# Designing a nanobody against a two-component response regulator

The target was a response regulator from a bacterial-type two-component signalling system, and the sequence used may represent just one of its domains.

Target sequence: MFEKKPVVGCVKKTVLVVDDEPDILTTVSEILEMNDYIVFTARNGNECLEKLEDLTPDLILLDVMMPGITTKEILDEMDQDEKLEKTKVIFLTAVGLTEAEKEHLLARKHVVDFIQKPFDVDDLIKRIKSAVG

The site was mostly helical. One stretch of the target presented the acidic Asp23, Glu30 and Glu33 among Thr26, Thr27, Ile31, Met34 and Asn35. Another contributed Val121, Asp122, Ile125 and Lys129, while Met1, Glu3, Lys4 and Asp120 lay in loops.

Starting nanobody (VHH): QVQLVETGGGLVQAGGSLRLSCAASGNISRIRSMGWFRQAPGKQRELVAAILSNGIKVYADSVKGRFTISRDNTKGSVYLQMNSLKPEDTAVYYCAAVVRLPNGSTLAYWGRGTQVTVSS

Backbone model:
């Protein structure tokens, strides 16, 4: 007799996309929906934190350099929330990162990768699949 | 419910052109985005091109400049003009449509696919 909830392998992965550019939110969300992800969006860090009160995504795609709450503050809040222990973060960045900067970002608990804007759609999908399946 | 039917596939020599068509039927008013995916033997299905709800067109890097996607929203049809075809473009091409349901969830519908074979 199976458990009440569905088998884990049949559940779609959930992605939260955080970016203040509407075209990025639309592009990323609809491409991922076509690739069988459940997608939520947030336009800034405050909206991101509000959604994380009720949502435990498998992955957050987090824009660097948003106005308001910093990426550091978001990661610090996530570190304090046990429900988000397994949630992964991939940064979206408009700037080229040095190897030292990449190393610092990857040292944070939740951070697993970064994607430079503008991005190749195939590369975006591959990196997300590599992170969460 | 939406049903998708692809047409226009076939055999073509390298450098040639094909135009794929995808006709949607059923509850087509709820389609928010449509696109084309392809799957070559032994490879995973990959996005080729899509038209998003805001009208933005997206292309895989491997087809940029050679393929053009277009859409007729009134008919729920999407088209893929494929020029300068290469043997690497050989695959089954699938039409996909994403529908937003009233409860806020989304559902992707897929066609059965059409074979494109590019001979050298």
């Amino acid at each position: 007799m199976f458990e009440k909830k569905p088998v884990v392998g049949c559940v779609k992965k959930t992605v939260l996309v955080v970016d203040d550019e509407p075209d990025i939110l639309t592009t990323v969300s609809e491409i991922l929906e076509m690739n069988d992800y459940i997608v939520f969006t947030a336009r800034n860090g405050n909206e991101c934190l509000e959604k994380l009160e009720d949502l435990t995504p498998d992955l957050i795609l987090l824009d660097v350099m948003m106005p308001g709450i910093t990426t550091k503050e978001i990661l610090d809040e996530m570190d304090q929330d046990e429900k988000l222990e397994k949630t992964k973060v991939i940064f979206l960045t408009a700037v080229g990162l040095t190897e030292a900067e990449k190393e610092h970002l990857l040292a944070r608990k939740h951070v697993v990768d970064f994607i430079q804007k503008p991005f190749d759609v195939d590369d975006l999908i591959k990196r997300i699949k590599s992170a969460v399946g | 419910q939406v049903q998708l039917v692809e047409t226009g596939g076939g055999l073509v020599q390298a450098g040639g052109s094909l135009r794929l068509s995808c006709a949607a039927s059923g509850n087509i008013s709820r389609i928010r985005s449509m696109g084309w995916f392809r799957q070559a033997p032994g490879k995973q299905r990959e996005l080729v091109a899509a038209i998003l709800s805001n009208g933005i067109k997206v292309y895989a890097d491997s087809v940029k400049g050679r393929f053009t996607i277009s859409r007729d929203n009134t008919k729920g049809s999407v088209y893929l003009q494929m020029n300068s075809l290469k043997p690497e473009d050989t695959a089954v091409y699938y039409c996909a449509a994403v529908v937003r349901l009233p409860n806020g969830s989304t559902l992707a519908y897929w066609g059965r696919g059409t074979q494109v074979t590019v001979s050298s």

Residues are numbered sequentially along each chain, without an antibody numbering scheme. Every structure and every effect on binding described here came from computation, and none was measured.

The starting binder was modelled with CDR2 along the target's Asp23 to Ile31, and with Arg32 of CDR1 forming salt bridges to the target's Glu30 and Glu33. The binder's Phe37, Ala50 and Val98 gathered around the target's Met34. Each design was made from, and compared with, the best one so far, called the incumbent.

## Ser33Ala and Leu52Ile

Ser33Ala in CDR1 and Leu52Ile in CDR2 were together predicted to boost binding. The binder's Ser33 had only grazed the target's Glu30 and Met34, whereas alanine rested against Glu30. Ile52 kept the leucine's contacts with the target's Thr27 and Glu30 and added Thr26 and Ile31, although the binder's Arg32 lost its salt bridge to Glu33.

Isoleucine branches closer to the backbone than leucine and may have fitted the helix more snugly, but neither mutation was tested alone. Both were carried forward in the new incumbent.

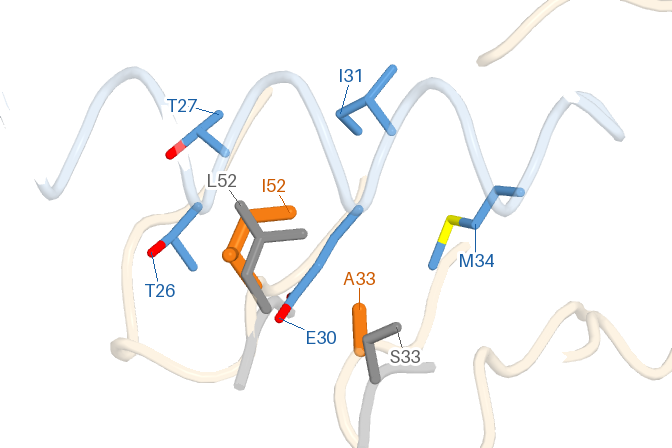
Leu52Ile and Ser33Ala beside the target's Thr26, Thr27, Glu30, Ile31 and Met34, with old side chains in gray, new ones in orange and target residues in blue. Dashes in these pictures mark polar contacts in a single prediction; the text goes by what most predictions agree on, which may be fewer bonds.

## Ile52Val and Asn54Asp

The CDR2 pair Ile52Val and Asn54Asp was expected to hurt binding badly, and no reliable pose emerged. In the incumbent, Ile52 covered the target's helix, while Asn54 hydrogen-bonded to the target's Asp23 and lay against Thr26. Valine offers less surface for packing, and aspartate would replace a hydrogen-bond donor with a negative charge beside Asp23. Either could have been responsible, and both were dropped.

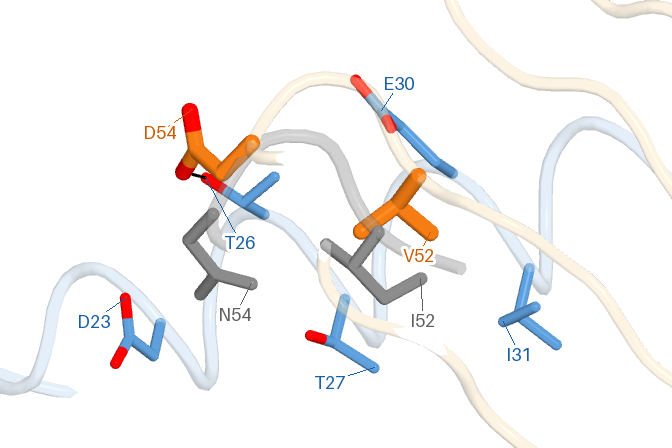
Ile52Val and Asn54Asp with the target's Asp23, Thr26, Thr27, Glu30 and Ile31.

## Arg32Thr

Arg32Thr in CDR1 left predicted binding essentially unchanged. The arginine had packed against the target's Glu30 and formed a salt bridge with it, while threonine hardly reached that residue. The binder's Ala50 also lost contact with the target's Met34. The salt bridge apparently contributed little, as can happen when charges are already well solvated by water. The incumbent kept Arg32.

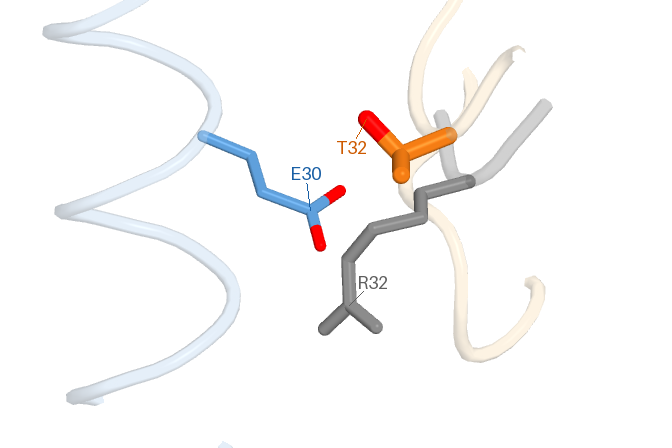
Arg32Thr next to the target's Glu30.

## Ser53Leu

A large drop in binding was predicted for Ser53Leu in CDR2. The serine had hydrogen-bonded to the target's Glu30 through both its backbone and its side chain, and the leucine variant could not be placed with confidence. Leucine has no hydroxyl to offer a carboxylate, and its bulk may also have kept the backbone from approaching. Serine stayed.

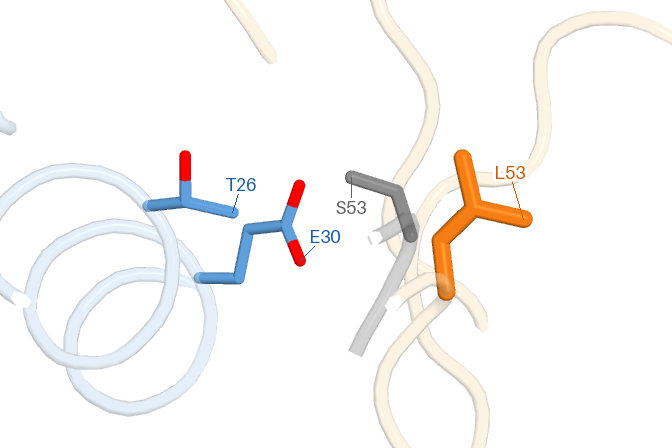
Ser53Leu near the target's Thr26 and Glu30.

## Thr106Val

With Thr106Val in CDR3, binding was expected to stay about the same. Threonine had both touched and hydrogen-bonded to the target's Glu33. Valine, similar in shape but lacking the hydroxyl, kept only the packing. This suggested that the hydrogen bond was dispensable, but with no gain the mutation was not adopted.

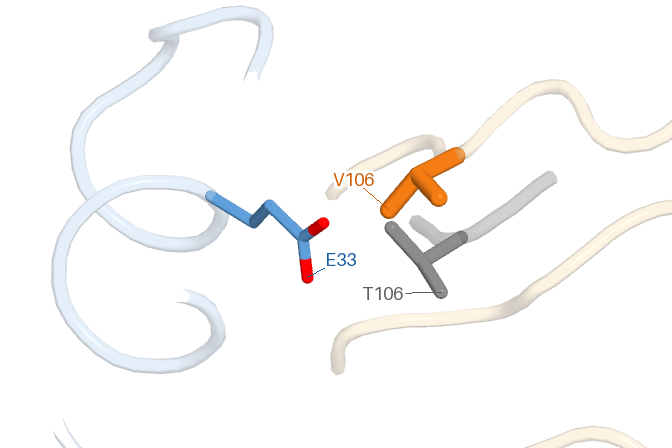
Thr106Val beside the target's Glu33.

## Ile56Gly and Val58Trp

Combining Ile56Gly and Val58Trp in CDR2 was predicted to diminish binding sharply, leaving no dependable model of the complex. Ile56 had rested on the target's Asp23, and Val58 on the target's Val121. Glycine removes a side chain and loosens the backbone, while tryptophan demands far more room than valine. Lost packing, crowding or both may explain the result, and the pair was discarded.

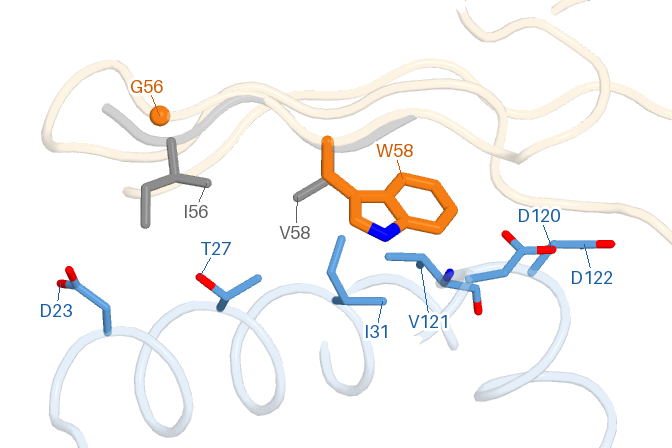
Val58Trp and Ile56Gly laid onto the earlier design's pose, with the target's Asp23, Thr27, Ile31, Asp120, Val121 and Asp122.

## Arg32Asn and Ser53Gln

Arg32Asn in CDR1 with Ser53Gln in CDR2 was expected to hurt binding severely. Both original residues had engaged the target's Glu30, and the variant had no convincing pose. Since position 32 had tolerated threonine and position 53 had not tolerated leucine, glutamine was the likelier cause, though it was not isolated. It can donate hydrogen bonds but may be too long to stand in for serine. Neither mutation was kept.

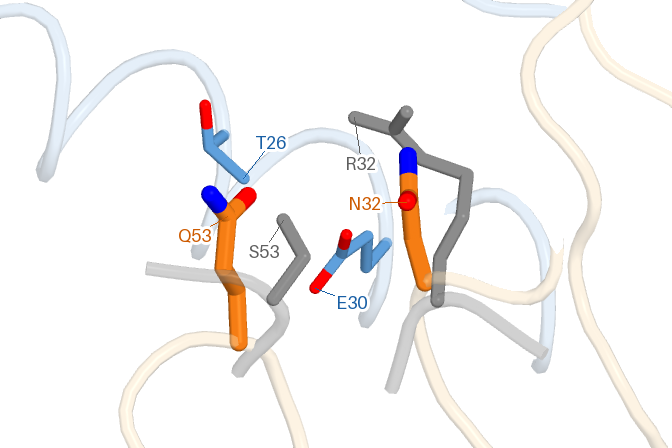
Ser53Gln and Arg32Asn with the target's Thr26 and Glu30.

## Ile52Glu and Ala108Tyr

Predicted binding fell steeply with Ile52Glu in CDR2 and Ala108Tyr in CDR3, and the binder's placement became uncertain. Glutamate would put a negative charge where isoleucine had packed against the target's Glu30 and Ile31. Tyrosine would add a large ring where alanine had just brushed the target's Glu33 and Met34. Their effects could not be separated, and the incumbent stood.

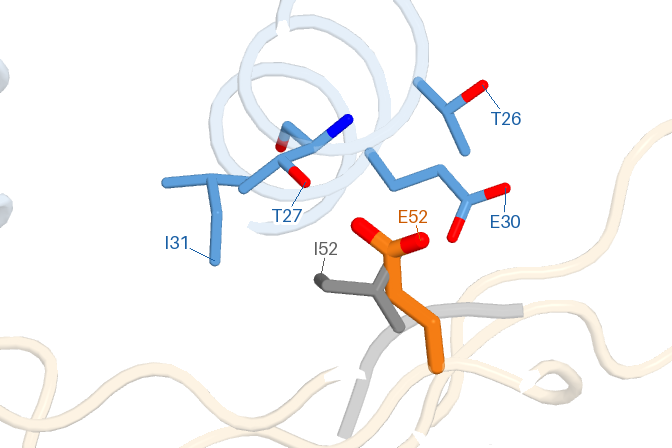
Ile52Glu laid onto the earlier design's pose, with the target's Thr26, Thr27, Glu30 and Ile31.

## Ser53Glu

Ser53Glu in CDR2 was predicted to diminish binding greatly. Serine's hydrogen bonds to the target's Glu30 gave way to a model with no trustworthy interface. Glutamate would face a like charge, and it shares with leucine and glutamine a greater bulk than serine. Together these variants suggested that position 53 needed a small hydrogen-bond donor, and serine was retained.

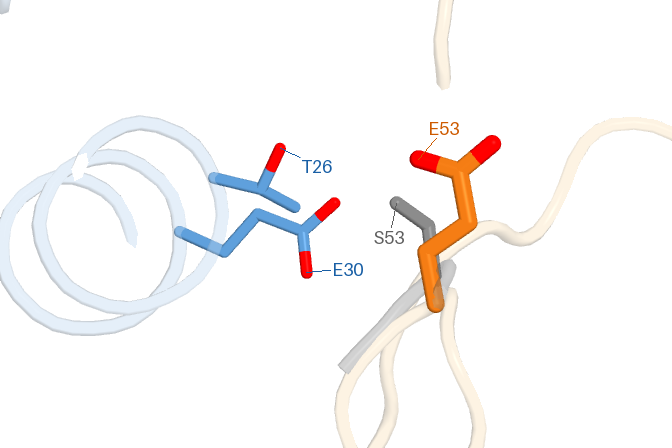
Ser53Glu near the target's Thr26 and Glu30.

## Ala96Gln

Ala96Gln, at the base of CDR3, was expected to help binding. Alanine had scarcely reached the target's Met34, whereas glutamine packed against it and hydrogen-bonded to its backbone. The longer side chain seems to have spanned a gap and brought its amide to a polar partner, outweighing a lost contact between the binder's Val98 and the target's Glu33. This design became the incumbent.

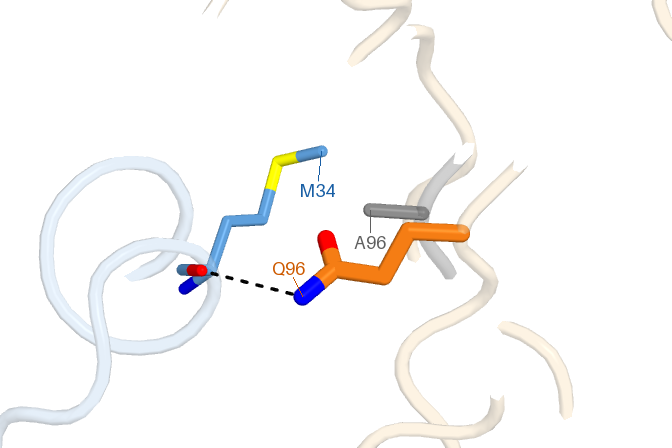
Ala96Gln beside the target's Met34.

## Ile56Asp

The prediction for Ile56Asp in CDR2 was a major loss of binding. Isoleucine had leaned on the target's Asp23, and with aspartate no credible pose was found. Repulsion between neighbouring carboxylates was a plausible cause, as was the loss of nonpolar packing, which the earlier glycine variant would also have suffered. Ile56 remained.

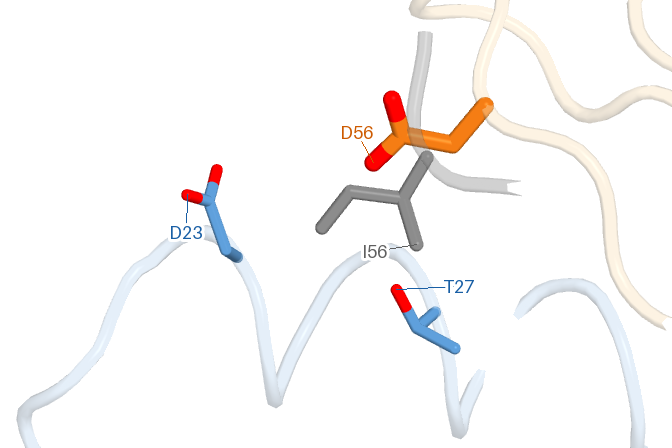
Ile56Asp with the target's Asp23 and Thr27.

## Asn54Lys

Asn54Lys in CDR2 was expected to hurt binding. Asparagine had hydrogen-bonded to the target's Asp23 and touched Thr26, but lysine made no consistent contact with the target. Other contacts disappeared too: the binder's Leu47 with the target's Val121, Ile52 with Thr26, and Ile56 with Asp23.

A positive charge near an aspartate was therefore no guarantee of a salt bridge. The short, neutral amide probably held the loop in place better than either charged replacement, and it was kept.

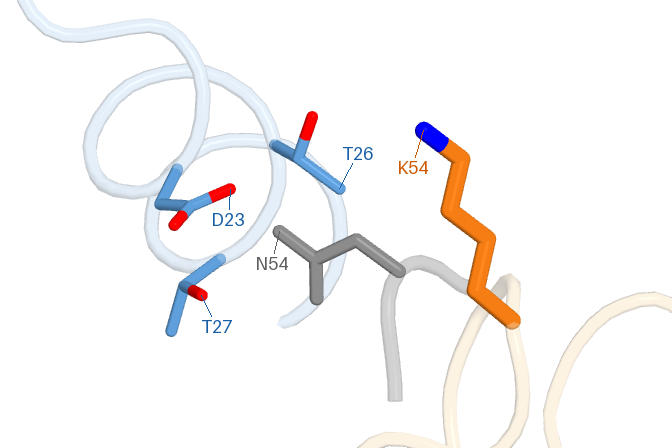
Asn54Lys near the target's Asp23, Thr26 and Thr27.

## Ile52Asn

On its own, Ile52Asn in CDR2 was predicted to diminish binding drastically. Isoleucine had lain across the target's Thr26, Thr27, Glu30 and Ile31, while the asparagine variant gave no reliable pose. That surface offers methyl and methylene groups even on its polar residues, and probably called for a sizeable nonpolar partner. This reading also fitted the designs containing valine or glutamate here. The incumbent kept isoleucine.

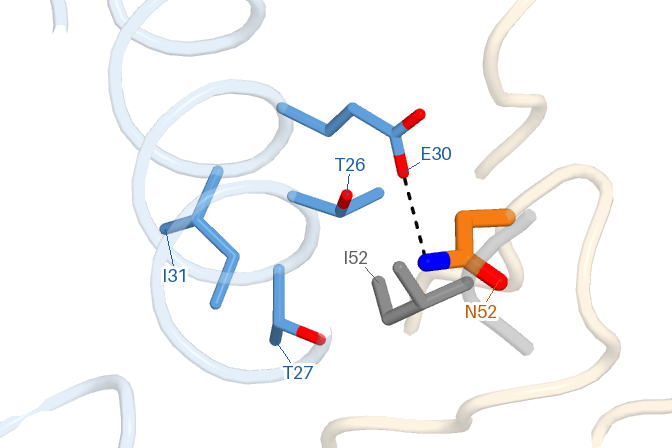
Ile52Asn with the target's Thr26, Thr27, Glu30 and Ile31.

## Gly35His

Binding was expected to suffer heavily from Gly35His in CDR1. Glycine had made only marginal contact with the target's Met34, and the histidine variant could not be positioned with any certainty. The absence of a side chain may have left room for the methionine, which an imidazole ring would crowd. The mutation was set aside.

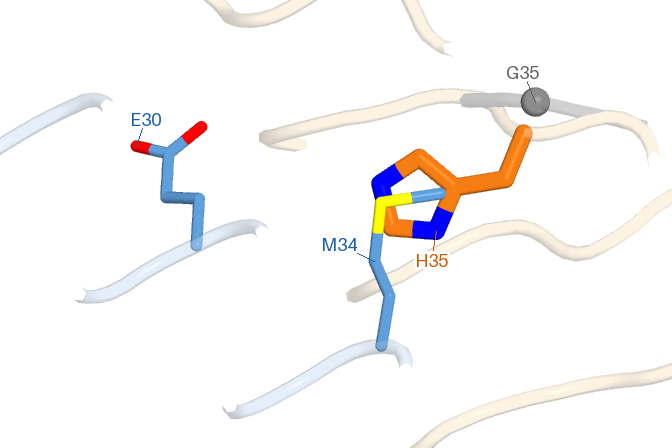
Gly35His laid onto the earlier design's pose, with the target's Glu30 and Met34.

## Ala33Leu

Ala33Leu in CDR1 brought a large predicted loss of binding. In this incumbent the alanine touched the target's Met34, and leucine touched both Met34 and Glu30, so the contacts alone did not explain the loss. Accommodating the larger side chain may have strained the fit. Alanine was retained.

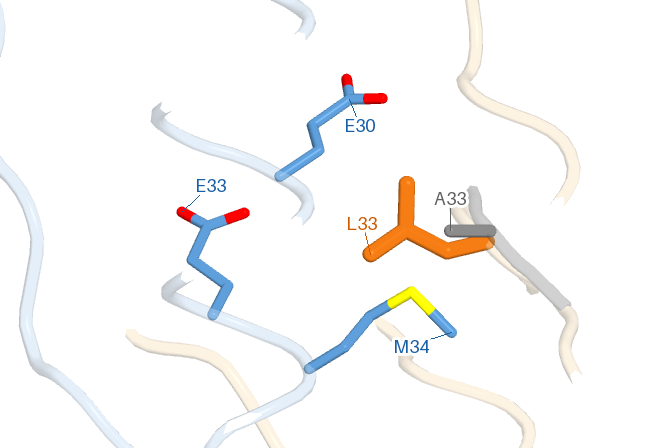
Ala33Leu with the old binder laid onto the new pose, beside the target's Glu30, Glu33 and Met34.

## Ala33Asn and Ala50Arg

Ala33Asn in CDR1 and Ala50Arg in CDR2 were jointly expected to hurt binding greatly, and yielded no dependable pose. Both alanines had packed against the target's Met34. Their replacements would bring bulk and polarity, including a full charge, next to a hydrophobic side chain. Crowding would be consistent with the leucine result at position 33, but either mutation could have caused the loss. Both alanines stayed.

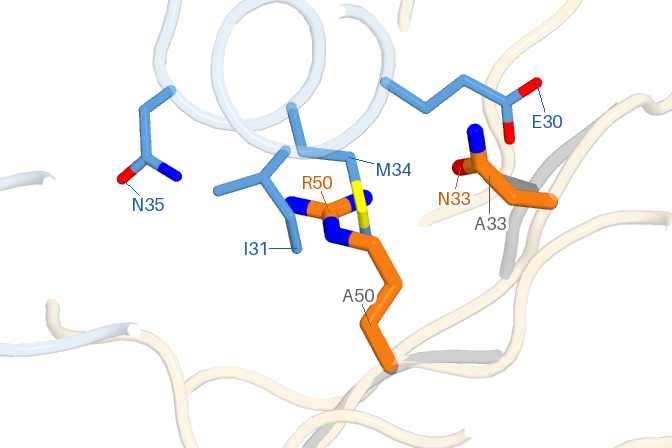
Ala33Asn and Ala50Arg laid onto the earlier design's pose, with the target's Glu30, Ile31, Met34 and Asn35.

## Arg32His

Arg32His in CDR1 was predicted to make little difference to binding. In this incumbent, arginine formed salt bridges with the target's Glu30 and Glu33, whereas histidine only packed against Glu30. The binder's Asn54 also lost its contacts with the target's Asp23 and Thr26, so those were apparently not indispensable. As with threonine, the positive charge at position 32 seemed optional, and the incumbent was unchanged.

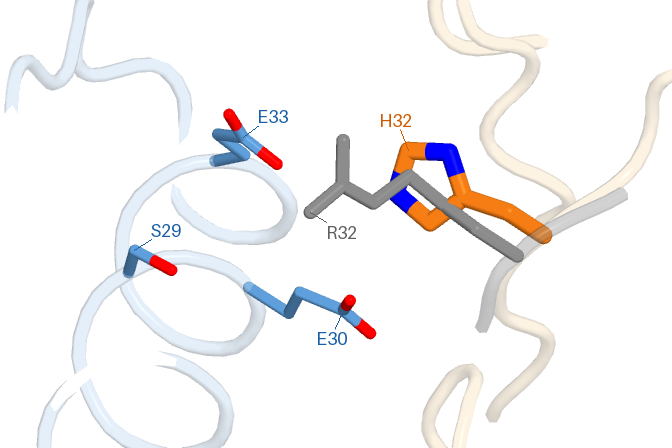
Arg32His near the target's Ser29, Glu30 and Glu33.

## Val98Leu

Val98Leu in CDR3 was predicted to boost binding. Valine had touched only the target's Met34, while leucine also reached Glu30 and Glu33. The binder's Asn54 gained a hydrogen bond to the target's Thr27 as well. The extra carbon probably filled available space along the helix, where the stems of glutamate side chains can serve as packing surface. The mutation was adopted.

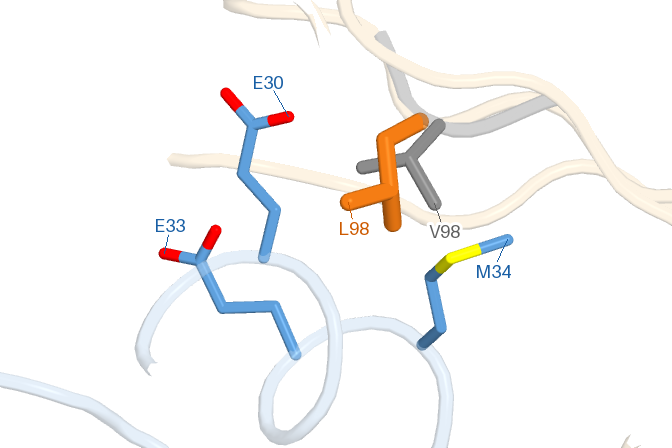
Val98Leu with the target's Glu30, Glu33 and Met34.

## The resulting design

The best design overall carried Ser33Ala, Leu52Ile, Ala96Gln and Val98Leu. It was predicted to bind far better than the starting nanobody, and its interface was modelled with confidence.

Final sequence: QVQLVETGGGLVQAGGSLRLSCAASGNISRIRAMGWFRQAPGKQRELVAAIISNGIKVYADSVKGRFTISRDNTKGSVYLQMNSLKPEDTAVYYCQALVRLPNGSTLAYWGRGTQVTVSS

Its framework also took part. The binder's Phe37 lay against the target's Met34 and Asn35, Leu47 against Val121 and Ile125, and Trp110 against Glu3. The binder's Lys64 formed a salt bridge with the target's Asp120, and the binder's Asp61 sat close to that like charge while making a backbone hydrogen bond to Asp122. These framework positions were never varied.

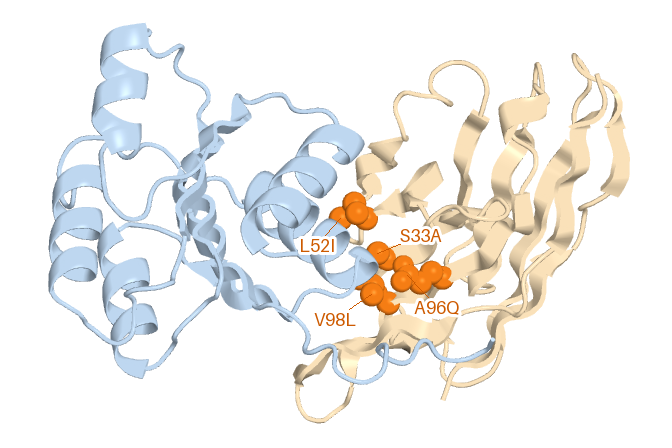
The whole final complex, with the target in pale blue, the binder in pale orange and side chains that differ from the start as orange spheres.

## What this target wants from a binder

The predictions favored a close fit around the target's Glu30 and Met34. In the binder's CDR2, that meant hydrophobic isoleucine at 52 against the helix and a small serine at 53 hydrogen-bonding to Glu30, supported by neutral asparagine at 54 and nonpolar isoleucine at 56 near Asp23. Around Met34, they favored reach from CDR3, with glutamine at 96 bonding to the target's backbone and leucine at 98 extending the packing. Small residues were preferred at binder positions 33 and 35, and probably at 50, which was changed only as part of a pair.

The predictions argued against enlarging those small residues or Ser53, making position 52 polar, putting lysine at 54, or placing acidic CDR2 side chains near the target's Asp23 and Glu30. Although the site was acidic, the salt bridges from the binder's Arg32 and the hydrogen bond from its Thr106 could be given up at little predicted cost. Side chains sized to the available space appeared to matter more than opposite charge.